Mutations in a minibinder against a Rhodococcus MerR-type helix-turn-helix protein

The binder covered an arginine-rich surface of its target, a Rhodococcus protein containing an HTH MerR-type domain. This surface ran from helices in the first half of the chain, across a loop rich in glycine and proline, to helices near the C terminus. All structures and binding effects described here came from computation, not measurement.

Target sequence: MPRMPELWVNADEAARIVKRTPRTIRSWSTQRLINARNSPSGRQYEVSQLLAARDAARDRRQYGNWKPGPGRPPHPARPRIAELLAEGWSVLDIADHIGCTTSIVRTVQKELSHAD

Starting binder, 94 residues: SLRELADLVNDLIYDIDYSGVRERFMLKRFWRFLEELGEFLDQMPENPEMDALLEDAEETVEEAEEAAGEPPPEVSEAELDALFDRAEAALAAQ

Predicted starting complex, target first:
């Protein structure tokens, strides 16, 4: 199978190829996950390295974490929301007090009633 | 402040992940916000925590776009719009 030639693209093209923001492309370069080169038209990145960096990021998210979600820790306000619900606070008052959405408060409320 | 901005972005991520919001126009709005956030971060001293958060949000959008359609979430579009309005206002205030 013949080898494909190296393809070098600018940050905007790289961002479109891997569906990330240009900031993340530059961050990958700073972290040395991809190589950059300078050209008369600006800084360029190699496509096969971009795809490898994207695949590595996907693997960390999928293999290291719970599947219907990104493997994030629970919302940091969750324990406090549960306390305020137990004290009889309304959803609106809790959201205003903590500075979170009513969506998250209702999710915690539903989880608590389901655990019964 | 930068902490407030990070908290709002995390709230958006959690709402998308937990509520199952998959509507294309909401994901496009979040993506445009992430592009603006990236431009803002380019003007700031390096912050690895914000860079990781940005990448996490980008992957959240990617997963949402790849997922099959789901029944509408319990979260109303109005509440998500309000959260987006607050996040955009916080970014603009930086």
């Amino acid at each position: 199978m013949p080898r494909m030639p190296e393809l070098w693209v600018n940050a905007d093209e790289a961002a479109r190829i891997v569906k990330r923001t240009p900031r993340t492309i530059r961050s990958w370069s700073t972290q040395r996950l991809i190589n950059a080169r300078n050209s008369p038209s600006g800084r360029q990145y190699e496509v096969s390295q971009l795809l490898a960096a994207r695949d590595a990021a996907r693997d960390r998210r999928q293999y290291g974490n719970w599947k219907p979600g990104p493997g994030r820790p629970p919302h940091p306000a969750r324990p406090r929301i549960a306390e305020l619900l137990a004290e009889g606070w309304s959803v609106l008052d809790i959201a205003d007090h903590i500075g979170c959405t009513t969506s998250i408060v209702r999710t915690v409320q539903k989880e608590l009633s389901h655990a019964d | 402040s930068l902490r407030e901005l990070a908290d709002l972005v995390n709230d958006l991520i959690y709402d998308i992940d937990y509520s199952g919001v998959r509507e294309r126009f909401m994901l496009k709005r979040f993506w445009r916000f992430l592009e603006e956030l990236g431009e803002f971060l380019d003007q700031m001293p390096e912050n690895p925590e914000m860079d990781a958060l940005l990448e996490d949000a980008e992957e959240t959008v990617e997963e949402a776009e790849e997922a099959a359609g789901e029944p509408p979430p319990e979260v109303s579009e109005a509440e998500l719009d309000a959260l987006f309005d607050r996040a955009e206002a916080a970014l603009a205030a930086q």

Binder helices 2 and 3 initially lay against the target's K19 to W28 stretch, with helix 3 also reaching target R58, R61 and R72. Binder helices 1 and 4 met the target around T101 to R106, and helix 1 also touched the loop at R72. Each mutant was made from the baseline, the best design up to that point, and compared with it. All mutations were in the binder.

1. D56Y was a probable wash for binding. In helix 3, the aspartate had formed salt bridges with target R61 and R72, whereas the tyrosine packed against R61. The binder shifted: its D11 left target H75 and I104 to pair with R72, and its I13 lost contact with R72. The new packing and ion pair may have offset the losses. The baseline was kept.

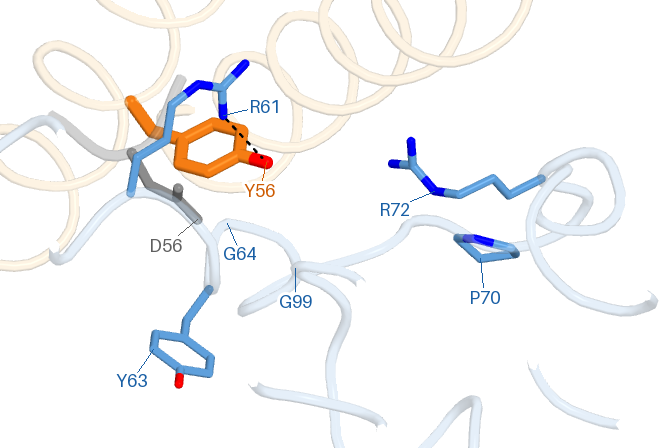
D56Y near target R61, P70 and R72, with the old side chain gray, the new one orange and target residues blue. Throughout, dashed lines are the polar contacts of just the one model drawn; the discussion ignores those that don't recur across predictions.

2. With E79I in place, the binder was predicted to underperform the baseline. The helix 4 glutamate had made a hydrogen bond to target T102 and a salt bridge with R106. Isoleucine could make neither and found no lasting contact, while binder D11 and T60 lost their hold on target I104 and R72, respectively. Helix 4 apparently benefited from a polar tether. The mutation was dropped.

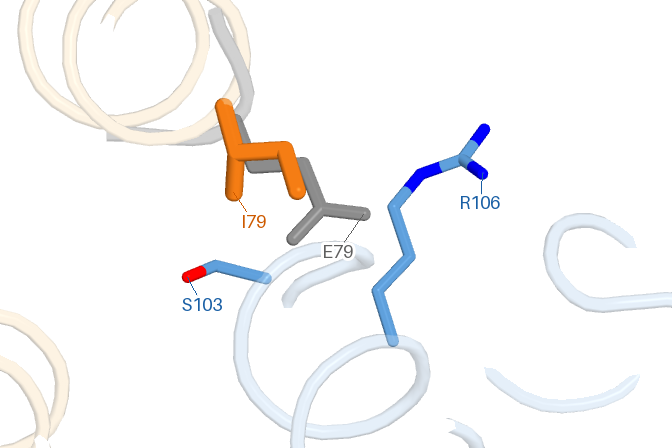
E79I near target S103 and R106, with the old binder overlaid on the new pose.

3. G38R sharply reduced predicted binding and was discarded. The helix 2 glycine had only grazed target R23, and the mutant could not be placed on the target with confidence. A long, positive side chain may have crowded and repelled R23, although size and charge could not be told apart as causes.

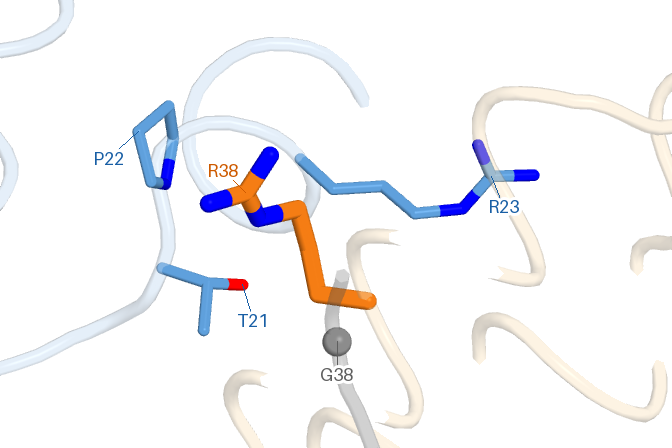
G38R near target T21, P22 and R23.

4. Under W31T, the modelled interaction was disfavoured. The helix 2 tryptophan had rested on target K19, R20 and T21, where a broad ring could cover the aliphatic parts of the long side chains. Threonine made no persistent contact, and binder D11 also came away from target I104. The smaller residue was probably too short to cover this patch, and W31 was retained.

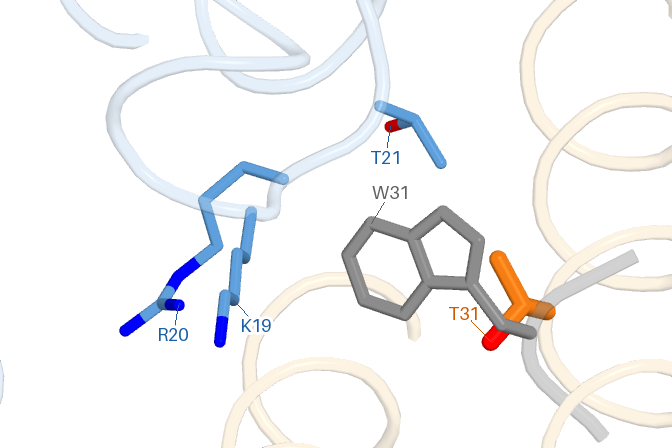
W31T beside target K19, R20 and T21.

5. D51M+E62Q was a probable severe impairment. In helix 3, D51 had paired with target R23, and E62 with target R20 and R58. With both charges removed, no reliable bound arrangement emerged. Weaker attraction to the basic surface was a plausible cause, but the loss could not be assigned to either mutation alone. Neither was kept.

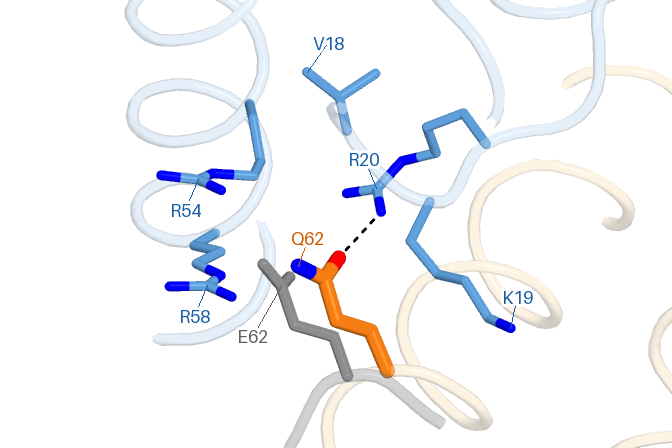
E62Q near target K19, R20, R54 and R58.

6. Carrying D15L+D42G, the binder was expected to bind less well than the baseline. In helix 1, leucine replaced hydrogen bonds to target T101 and S103 with packing on S103 and I104. In helix 2, glycine gave up salt bridges to target R23 and R26 and merely brushed R23. The new nonpolar contact seemingly did not repay the polar losses, and glycine may also have loosened the helix. The pair was rejected.

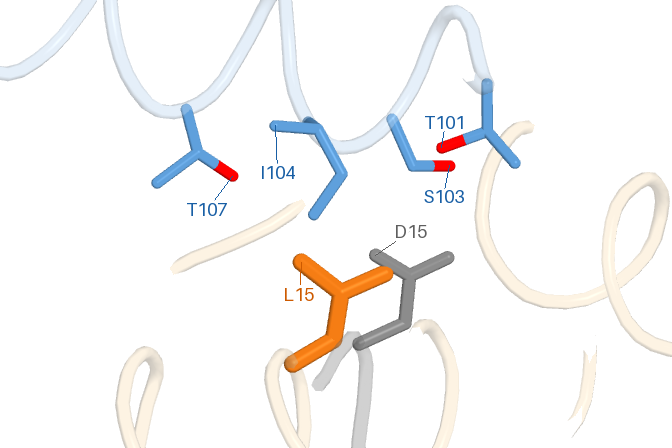
D15L near target T101, S103, I104 and T107.

7. D11F+Y18W lowered predicted binding. In helix 1, D11 had hydrogen-bonded to target H75 and packed on I104, but phenylalanine scarcely reached S103. Neither aromatic residue at position 18 held a steady contact. The binder moved, breaking links from its D15 to target S103 and from its D17 and T60 to target R72. The added bulk appeared to disturb polar contacts without replacing them, and the baseline stood.

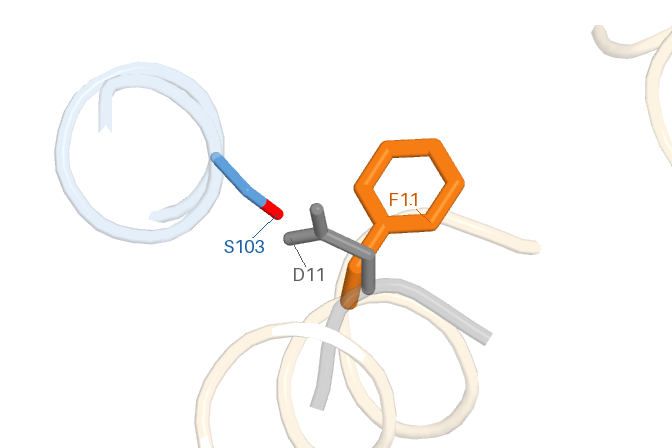
D11F near target S103, with the old binder overlaid on the new pose.

8. Interaction with the target was computed to be disfavoured under I13Y+E35L. In helix 1, I13 had packed on target R72, whereas tyrosine only skimmed R61. Leucine at position 35 in helix 2 turned a faint contact with target T21 into packing. The binder shifted, however, parting its D56 and T60 from target R72 and its D11 from target H75. These losses probably outweighed the local gain, and neither mutation was adopted.

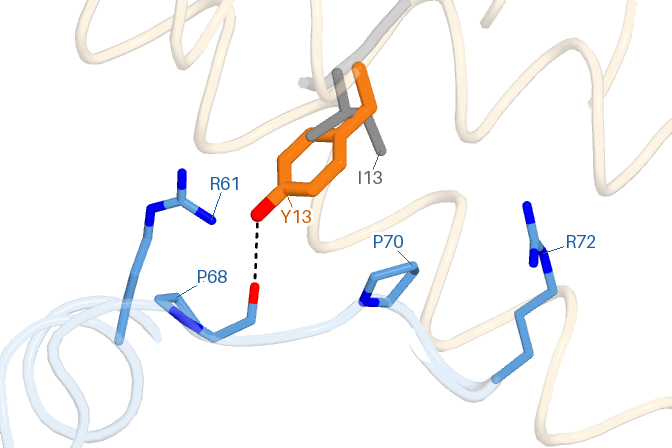
I13Y near target R61, P68, P70 and R72.

9. A68P was a probable improvement in binding. Neither residue at this binder loop position made steady contact with the target. Elsewhere, binder D15 gained packing on target T101, binder E59 a salt bridge with target R20, and binder E79 a hydrogen bond to the target backbone at T102. Proline restricts backbone motion and may have steadied the loop after helix 3, though the contacts did not establish this. The mutant became the baseline.

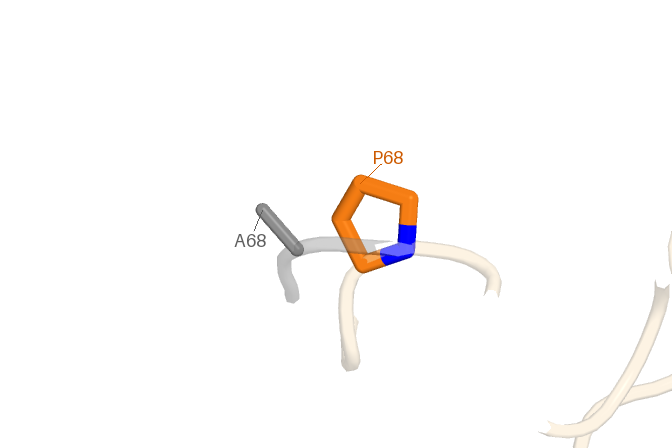
A68P, with no target residue close enough to be drawn.

10. With D51T+L54F, the binder appeared in the model to fall far short of the baseline. Both helix 3 residues had engaged target R23, the aspartate by charge and the leucine by packing. The mutant yielded no trustworthy complex. Loss of the acid, crowding by the ring, or both could have spoiled the fit around R23. The pair was discarded.

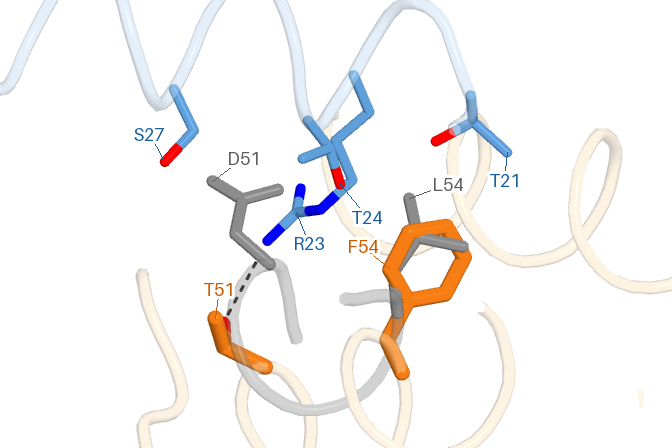
L54F and D51T near target T21, R23, T24 and S27.

11. E58K greatly reduced predicted binding and was rejected. This helix 3 glutamate had packed on target R20, T21 and T24, and hydrogen-bonded to both threonines and to the T21 backbone. With lysine, the binder's position became uncertain. Lysine could not accept those hydrogen bonds and brought positive charge close to R20, so the site most likely called for an acidic acceptor.

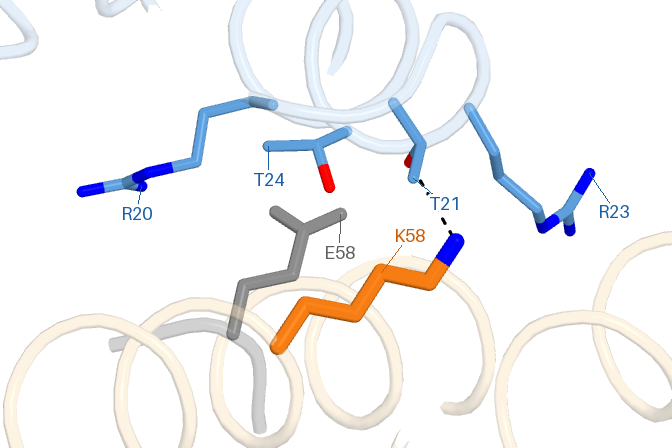
E58K near target R20, T21, R23 and T24.

12. Under E35M+E62M, predicted binding was essentially unaffected. M35 packed on target T21 and P22, where glutamate had made only marginal contact. M62 traded salt bridges with target R20 and R58 for packing on K19 and R20. Binder E58 picked up a salt bridge with target R20, while binder I13 left target R72. Flexible methionines and the substitute ion pair may have compensated, so the charge at position 62 was dispensable in this setting. The baseline did not change.

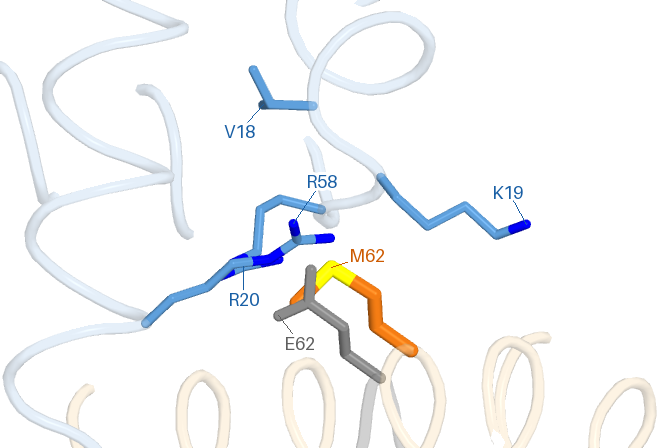
E62M near target V18, K19, R20 and R58.

13. D17E+E59G was a likely gain in binding. One methylene longer than aspartate, E17 in helix 1 bridged to target R61 as well as R72. G59 in helix 3 surrendered salt bridges with target R20 and R61 and hardly touched R61. Binder Y14 gained packing on target I104, while binder E55 lost packing on target T24. E17 may have taken over at R61 as glycine freed space, but their contributions were not separated. Both were carried into the new baseline.

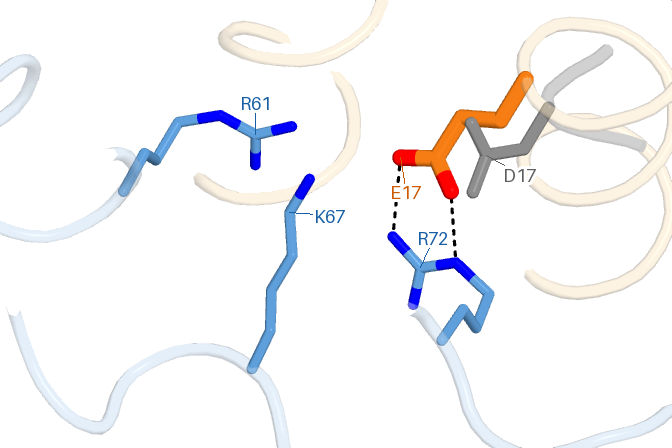
D17E near target R61, K67 and R72.

14. With D42E+G59D, the binder was predicted to trail the baseline. E42 kept the salt bridges to target R23 and R26 and added packing on R23, while D59 paired with target R20 and R61. Binder E55 and E58 also gained contacts. Against this, a backbone hydrogen bond between binder D56 and target R61 disappeared, as did packing of binder V75 and L83 on target S103 and T101. The contacts did not clearly explain the result, but more salt bridges evidently did not ensure a better design. Neither mutation was retained.

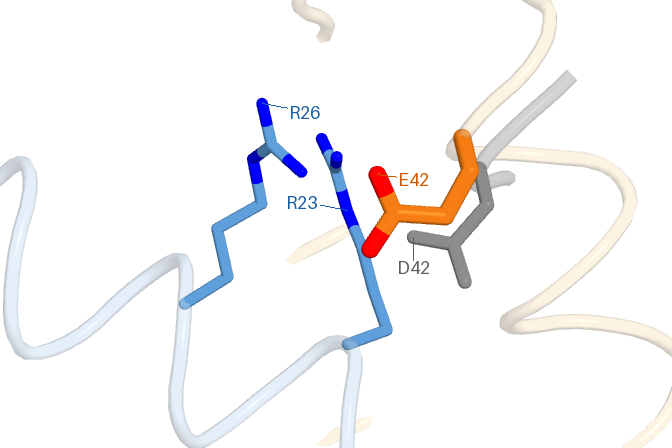
D42E beside target R23 and R26.

15. Y14E+D15Y+Y18D left predicted binding about where it was. In helix 1, E14 exchanged packing on target R72, H75 and I104 for a salt bridge with R78. Y15 packed on target S103 in place of the aspartate's contacts with T101. D18 hydrogen-bonded to and packed on target T107, which tyrosine had only grazed, and binder V75 lost target S103. This face seemed to accept different mixtures of aromatic and acidic residues. The baseline was kept.

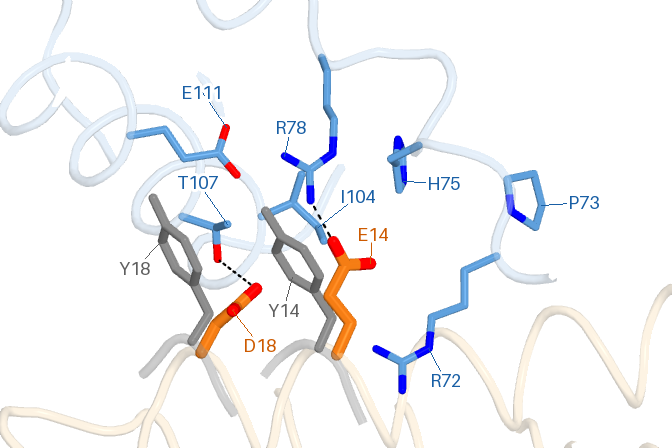
Y14E and Y18D near target R72, H75, R78, I104 and T107.

16. Under L41V+E62Y, the modelled interaction was strongly disfavoured. V41 in helix 2 still packed on target R23, but Y62 lost the salt bridges with target R20 and R58 and lay against K19. Binder D42 and E55 gained packing, while binder Y14 left target I104. Because methionine had been tolerated at position 62 in mutant 12, charge loss alone was an incomplete explanation. The rigid ring may have fitted poorly, or valine may have weakened its helix. Both mutations were dropped.

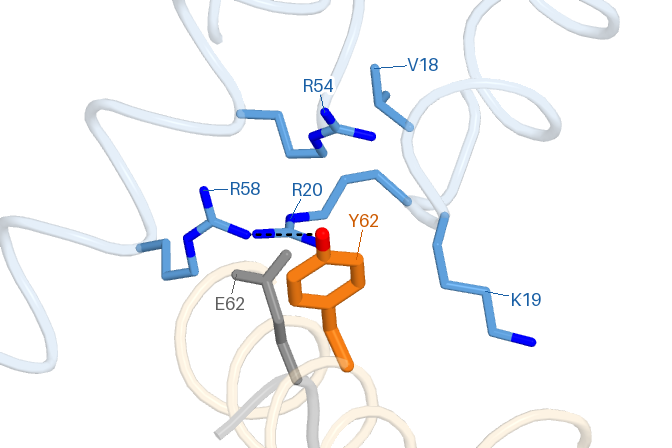
E62Y near target K19, R20, R54 and R58.

17. Y14W+D56Y+E65H was a probable improvement in binding. W14 packed on target G71, leaving the tyrosine's partners R72, H75 and I104. Y56 gave up salt bridges with target R61 and R72 but kept the backbone hydrogen bond with R61 and packed on R61, W66 and P68. Position 65 in helix 3 had no steady contact before or after. As the binder shifted, its N10 hydrogen-bonded to the target backbone at G69 and P70, and its D15 replaced E17 as partner to target R72. Binder D11 and D15 lost hydrogen bonds to target H75 and T101. Closer engagement of the target loop plausibly explained the gain. D56Y alone had been neutral in mutant 1, so any benefit from it probably depended on other changes. All three mutations were kept.

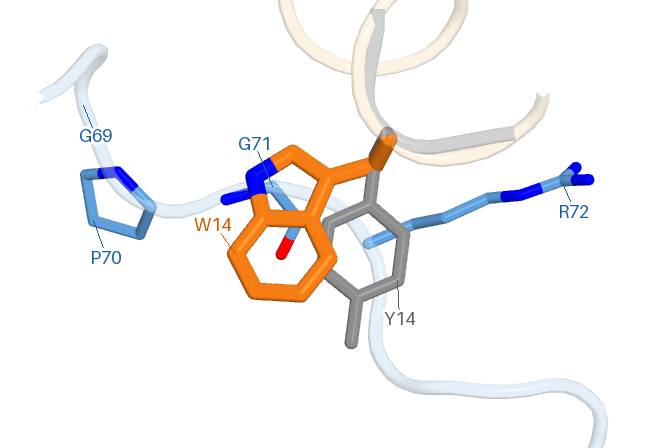
Y14W near target G69, P70, G71 and R72, with the old binder overlaid on the new pose.

Mutant 17 was the best design overall, combining Y14W+D17E+D56Y+E59G+E65H+A68P. Its interface was modelled with confidence, and its predicted binding was far better than that of the starting binder.

Final binder: SLRELADLVNDLIWDIEYSGVRERFMLKRFWRFLEELGEFLDQMPENPEMDALLEYAEGTVEEAHEAPGEPPPEVSEAELDALFDRAEAALAAQ

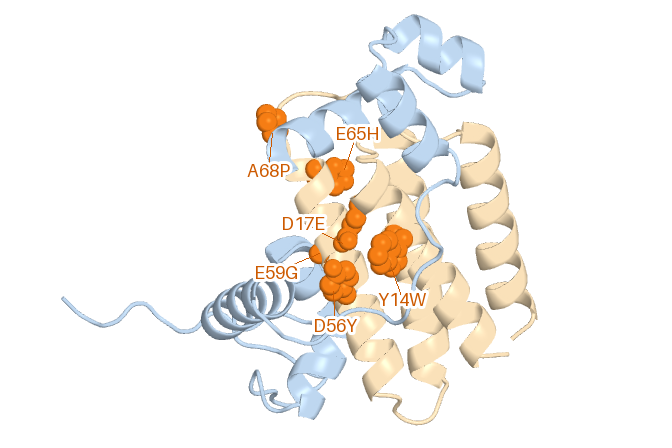
The final complex, with the target pale blue, the binder pale orange and side chains that differ from the start as orange spheres.

The predictions favoured a binder that met this target's arginines with well-placed acids and adjacent packing. Single mutations gave the clearest support for a large aromatic at binder position 31, over target K19 to T21, and an acidic hydrogen-bond acceptor at position 58, against target T21 and T24. Around target R23, they favoured leaving the binder's small G38, acidic D42 and D51, and aliphatic L41 and L54 in place, although only G38 was tested alone.

Further along, the favoured design set binder E62 against target R20 and R58, binder E17 and E63 against target R61, and binder D15 and E79 against target R72. The target's W66 to G71 loop suited the binder's aromatic W14 and Y56, with N10 bonding to its backbone. Proline was preferred to alanine at binder position 68, away from the interface. The predictions argued against positive residues at binder positions 38 and 58, stripping acids from around target R23, shrinking W31, and adding bulk or salt bridges at the expense of existing contacts.